Client: How does a binder cover exposed, greasy helix side chains while also satisfying the charged residues and backbone groups of the loops beside them? That is the problem at this site on a bacterial flavodoxin, and my binder is a nanobody.

Target sequence: MKILVVFYSWKGKTRLVASSISKVLGADLKEIKEIEERRGPFSFLSAGYSAARGECSKIKPFDFKLEAYDLIFLGTPVWAMRPAPAVNAFISKAKLKGKKFVLFATMGIFGGKKTISIVKEMIEAKQGRVVSSFIVIKTGGVKREEMIRRAEEIAKKFIKQGRKEVR

Starting nanobody: QVQLQESGGGLVQAGGSLRLSCAASGTTSSIIVMGWYRQAPGKERELVAGISSNGITKYADSVKSRFTISRDNAKNTVYLQMNSLKPEDTAVYYCAARLSSDLNKDYWGQGTQVTVSS

Modelled complex:
């Protein structure tokens, strides 16, 4: 089974989760990057505004050759109860027909389930298949090490259970 | 050509209150973020509070619970209610705005002085 982890991250929390999952799974890792880095405190607010509207942001050139992969993990931070605009852009540009996805979201307090549902709908509208999903909570002073541990536990559980179900 | 006009600054005793206002004009673009920065002598300009047109807010930790930001979208006006003022709140307060057409460009007012005496 050849696995790809695709993600967008602004402040590094989603990158930390994606990197940890990729290491445990032996998966390839690809980051979606916006053409312009979001800067300054107002970017938190404008990013939330854009996500709430379902906008696609401009992303850097990305290798959309997904045919080599049996399973794709797709990760997003939760912004205003929505996926990040860069993830919307990836989904809109990629050929998803027949591809299997595991979705994950990194969230503060709430909105992870709604975010996952929205990403699932977008993938399914392009004839992709979502086979599983999970949420990683980052609130309450959660440390870097704890986020790594949570991500590793999820990936190990997937190996144990996912191999049975994908077969 | 966005113009931002602040008002409401002044001198106040510690423990007192002030209300700042900032009206934006000179644009047909939507103003998606408005807010306030401040700069004390010899310090870097810092965010005080910001608010998006759909009501999302952000506050500096030092002013949380004492300051309240709000906006009137129809008037393109942002307000900052400053309660329980401390001498360390003394600064020039700058209104700032970000348009829907901009990713990282902010527009700035001329600033209004707030002085909190002990």

Consultant: The structures and binding effects here are all computed, not measured. At the start, binder V33, Y37, L47 and A96 surround target F42, while R98 and N104 in the binder's CDR3 loop supply hydrogen bonds. Every substitution is in the binder, and each candidate is compared with the parent sequence, meaning the best design so far.

Client: Does A97Y tend to improve or spoil binding?

Consultant: It is predicted to do neither. Alanine and tyrosine at this CDR3 position both only graze target F42, so the ring adds no packing. The parent sequence stays.

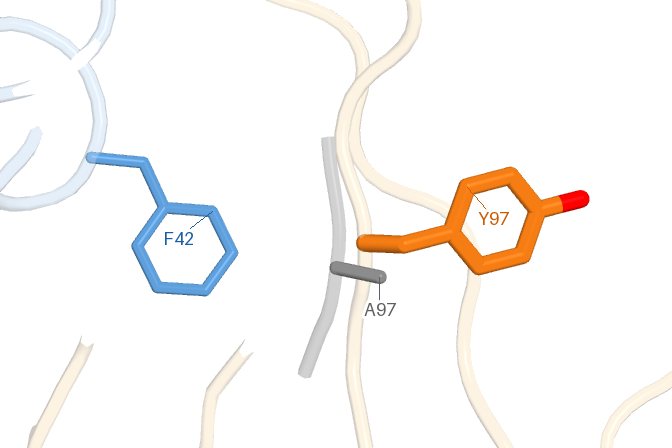
A97Y beside target F42, with the old side chain gray, the new one orange and the target blue. Throughout, dashed lines are the polar contacts of just the one model drawn; the description keeps to bonds found in a majority of the models.

Client: How would you classify the effect of L103K+D106F?

Consultant: Predicted binding increases, and this becomes the parent sequence. In CDR3, lysine gives up leucine's packing on target E36 and R38, while F106 settles against target G40 and P41, where aspartate only brushed target F42. Binder Y37 and R98 gain hydrogen bonds to the target backbone, though some other contacts go. A ring plausibly suits the proline surface, but neither substitution can take sole credit.

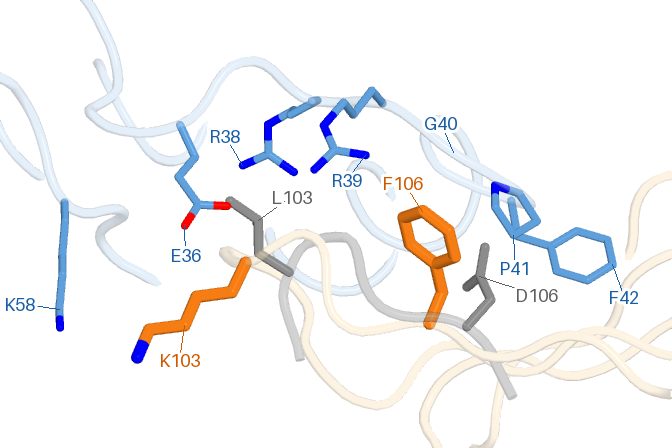
L103K+D106F with target E36, R38, G40, P41 and F42.

Client: Is S101T an improvement?

Consultant: No, modelled binding is neither better nor worse. Either hydroxyl-bearing residue in CDR3 hydrogen-bonds to target E55 and, through its backbone, to target R38. Threonine adds packing on target Y49 without evident benefit, so serine stays.

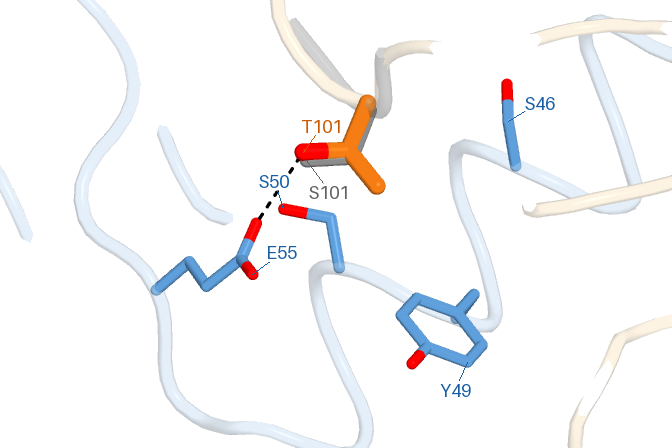
S101T with target S46, Y49, S50 and E55.

Client: Is M34Y a gain, a loss or neutral?

Consultant: A large predicted loss. M34 in CDR1 hardly meets target F42, and the candidate has no reliable bound arrangement. This position usually points into the nanobody core, so tyrosine may disturb the fold.

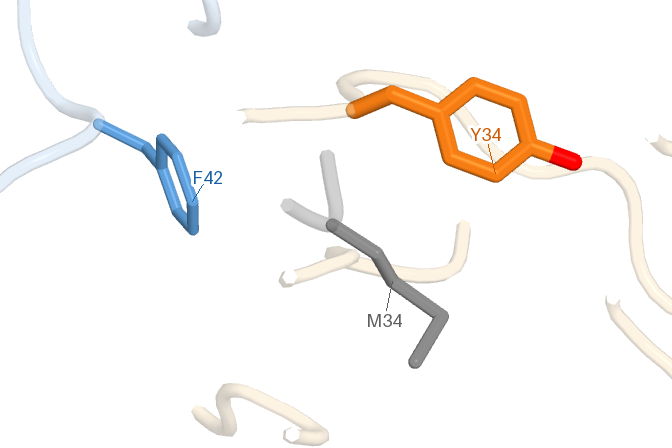
M34Y near target F42.

Client: Does R98K+N104F help or spoil binding?

Consultant: It is expected to spoil it badly. In the parent sequence, binder R98 hydrogen-bonds to target S46 and the backbone of target R39 and P41, while binder N104 bonds to target E36 and the backbone of target E37 and R39. The candidate cannot be placed with confidence, perhaps because phenylalanine's side chain cannot make those bonds and lysine lacks arginine's broad donor group.

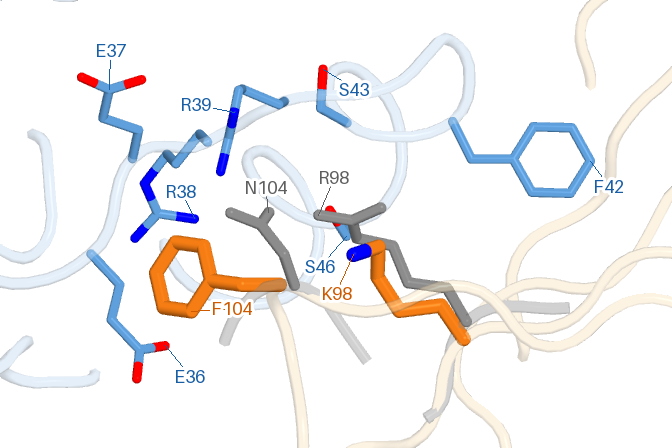
R98K+N104F with target E36, E37, R39, S43 and S46.

Client: What is the effect of R98D?

Consultant: Computed binding decreases. Aspartate lies against target G40, P41 and F42 and bonds to the backbone of the last, but arginine's hydrogen bonds disappear, as do those from binder S101 to target R38 and E55. A short acid seems unable to support the same polar network.

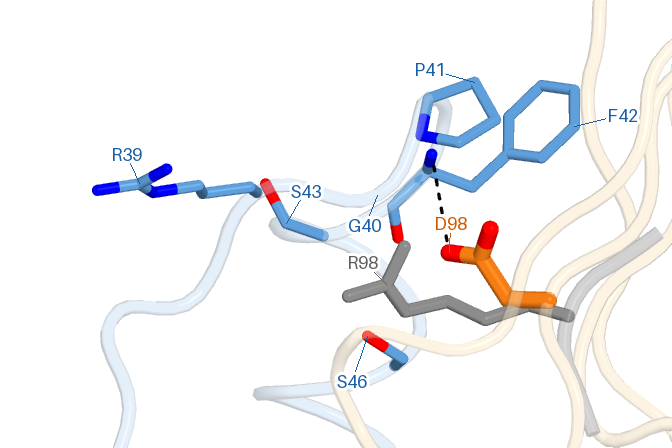
R98D with target R39, G40, P41, F42, S43 and S46.

Client: Does S53E+A96E represent an improvement?

Consultant: No, a severe predicted regression, with no trustworthy docking. Binder S53 in CDR2 only skims target Y49, whereas binder A96 sits against target P41 and F42. A larger, charged residue probably fits that nonpolar spot poorly, though the pair's effects cannot be separated.

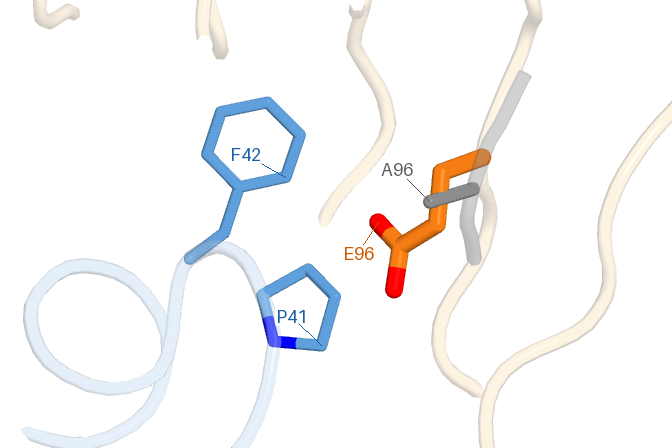
A96E with target P41 and F42.

Client: How would you label S100D?

Consultant: Neutral, by prediction. Either residue at this CDR3 position scarcely reaches target S46. Binder R98 loses its hydrogen bond to that serine at no apparent cost, and the parent sequence stays.

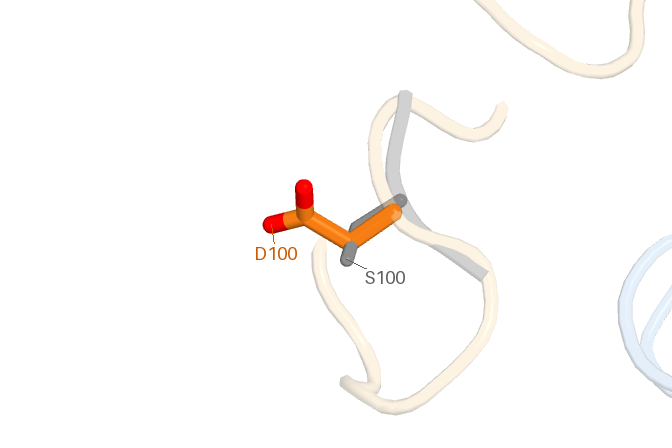
S100D, with no target residue close enough to draw.

Client: Does G35S+R98H tend to improve or spoil binding?

Consultant: It spoils predicted binding severely, leaving no dependable pose. Histidine may be too short for arginine's bonds to the target backbone, and serine adds bulk in CDR1 near target F42. Either or both could be responsible.

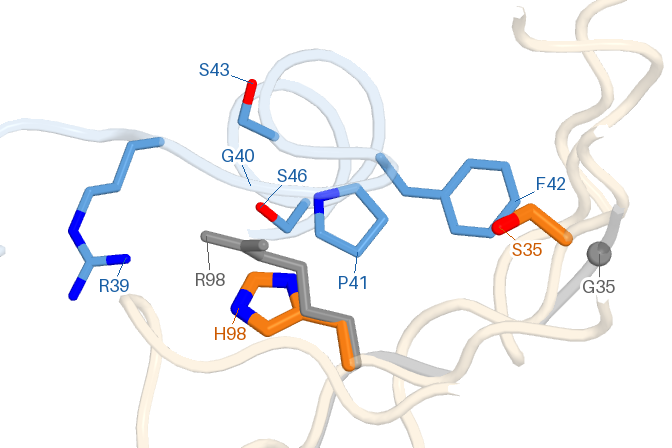
G35S+R98H laid onto the earlier design's pose, with target R39, P41, F42 and S46.

Client: Is binding increased, decreased or unchanged with I56M?

Consultant: Increased, as modelled, and the substitution is carried forward. In the parent sequence, this CDR2 isoleucine has only a glancing contact with target L45. Methionine packs against target L45 and G48, although binder K58 loses its contact with that leucine. The longer, flexible chain probably reaches the helix surface that glycine leaves open.

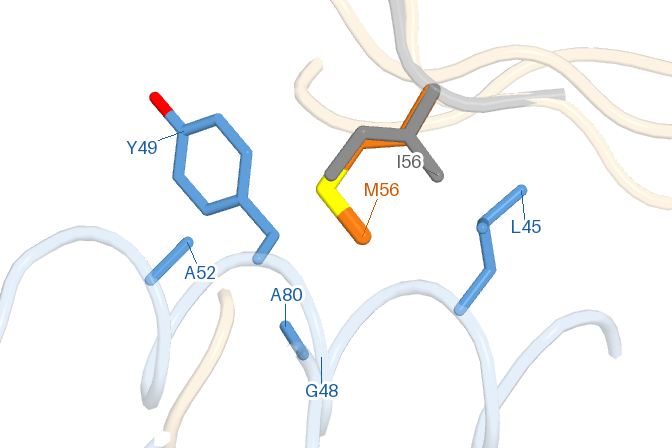
I56M with target L45, G48, Y49, A52 and A80.

Client: Is D102F+F106D an improvement?

Consultant: Yes, a predicted improvement, and the new parent sequence. Binder D102 has no stable contact, but F102 nestles among target R38, S50, E55, S57 and P85. Restoring D106 gives up the ring's contact with target G40 and P41. Binder Y37 and R98 lose the backbone bonds gained earlier, while binder L47, K58 and R98 recover packing. The newly filled pocket is a tempting explanation, but D102F is not assessed alone.

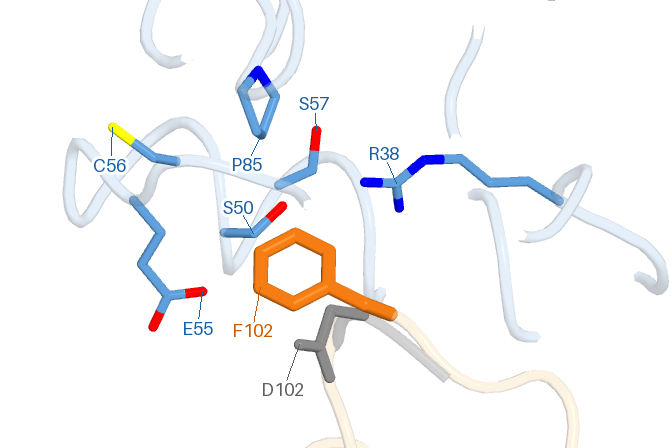
D102F with target R38, S50, E55, C56, S57 and P85.

Client: Gain, loss or neutral for M34I+G50P?

Consultant: A computed loss. Binder position 34 stays marginal to the interface, while proline in CDR2 adds packing on target F42 and L45, and binder K58 loses touch with that leucine. The contacts do not clearly explain the result. Proline's rigid backbone or a changed core might.

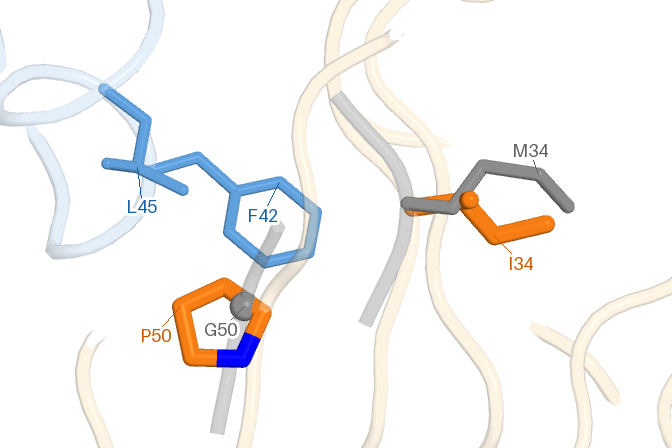
M34I+G50P with target F42 and L45.

Client: Does R98K alone help or hurt?

Consultant: It is predicted to hurt. Lysine keeps the charge and the packing on target F42, but loses the hydrogen bonds to target S43 and the target R39 backbone. Binder F102 and N104 also shed contacts. Positive charge alone seems insufficient here.

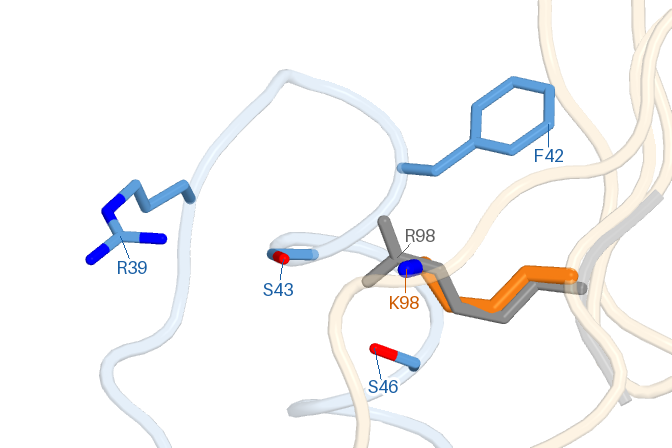
R98K with target R39, F42, S43 and S46.

Client: How would you classify N54R+R98T?

Consultant: Expected binding is greatly decreased, and no credible complex emerges. The pair replaces a CDR2 asparagine resting on target Y49 and the arginine linking target R39, F42 and S43. Threonine's short reach would fit the other results at binder position 98, but N54R may contribute.

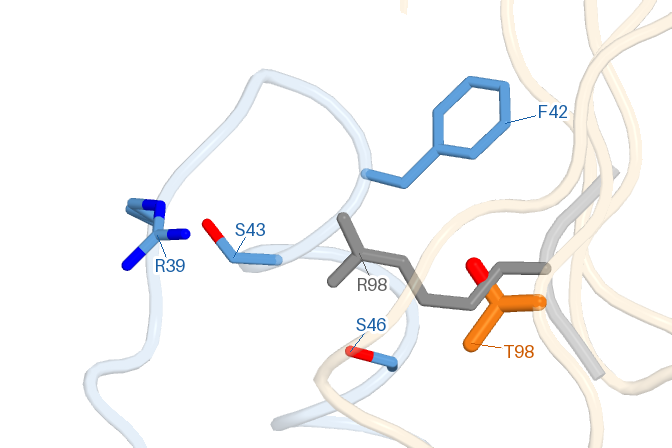
R98T with target R39, F42, S43 and S46.

Client: Does G35D improve on the parent sequence?

Consultant: No, it is a large predicted regression. Glycine lies at the edge of target F42. With aspartate, the nanobody adopts a different pose, in which D35 packs against and hydrogen-bonds to target Y49 and forms a salt bridge with target R53. I infer that the original arrangement cannot accommodate the added bulk or charge.

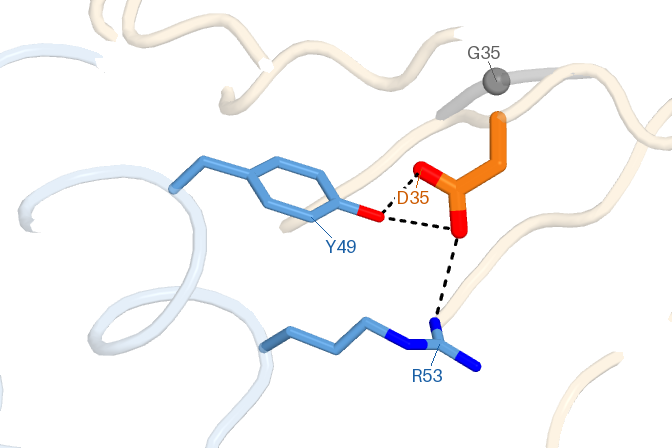
G35D with target Y49 and R53, the old binder laid onto the new pose.

Client: What label does M56I+K103N get?

Consultant: A predicted loss, so it is not kept. Binder M56, now against target G48 and Y49, gives way to isoleucine against target L45 and G48. Either residue at binder position 103 merely brushes target E36. Binder F102 also loses target S50 and P85, and binder N104 loses a hydrogen bond to target E36. This agrees with the earlier preference for methionine, though K103N may share the blame.

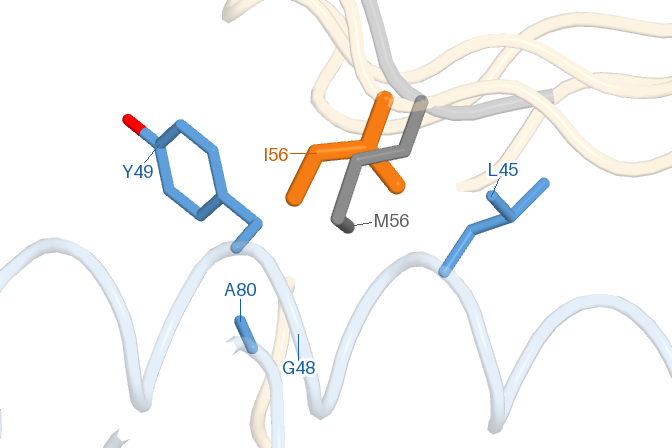
M56I with target L45, G48, Y49 and A80.

Client: Which design comes out best overall?

Consultant: The one carrying I56M+D102F+L103K. It is predicted to bind far better than the start, and its interface is modelled with confidence.

Final sequence: QVQLQESGGGLVQAGGSLRLSCAASGTTSSIIVMGWYRQAPGKERELVAGISSNGMTKYADSVKSRFTISRDNAKNTVYLQMNSLKPEDTAVYYCAARLSSFKNKDYWGQGTQVTVSS

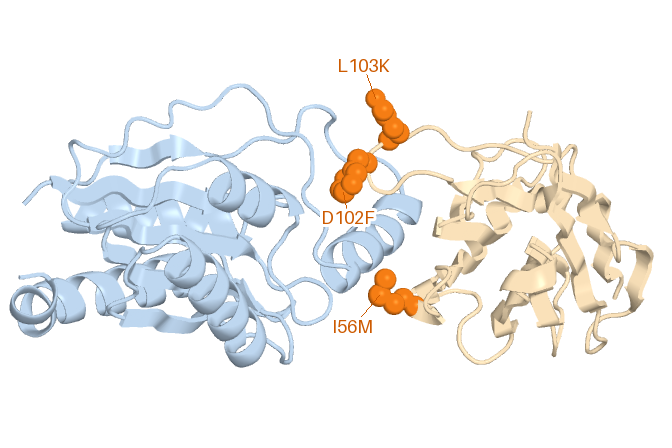
The whole final complex, with the target pale blue, the binder pale orange and side chains that differ from the start as orange spheres.

Client: What does this target want from a binder?

Consultant: The predictions favor a nonpolar cover for the helix. Binder V33, Y37, L47 and A96 enclose target F42, binder I32 and K58 extend the cover, and flexible M56 reaches target G48 and Y49. Toward the loops, they favor arginine at binder position 98, asparagine at 104 and a small hydroxyl residue at 101 for hydrogen bonding, with an aromatic ring at 102 as part of the best combination.

They disfavor replacing binder R98, even with lysine, and placing tyrosine at 34 or aspartate at 35. Glutamate at 96, proline at 50 and phenylalanine at 104 are suspect too, though each appears only in a pair. Added contacts seem useful only when the cover around target F42 and the neighboring hydrogen-bond network largely survive.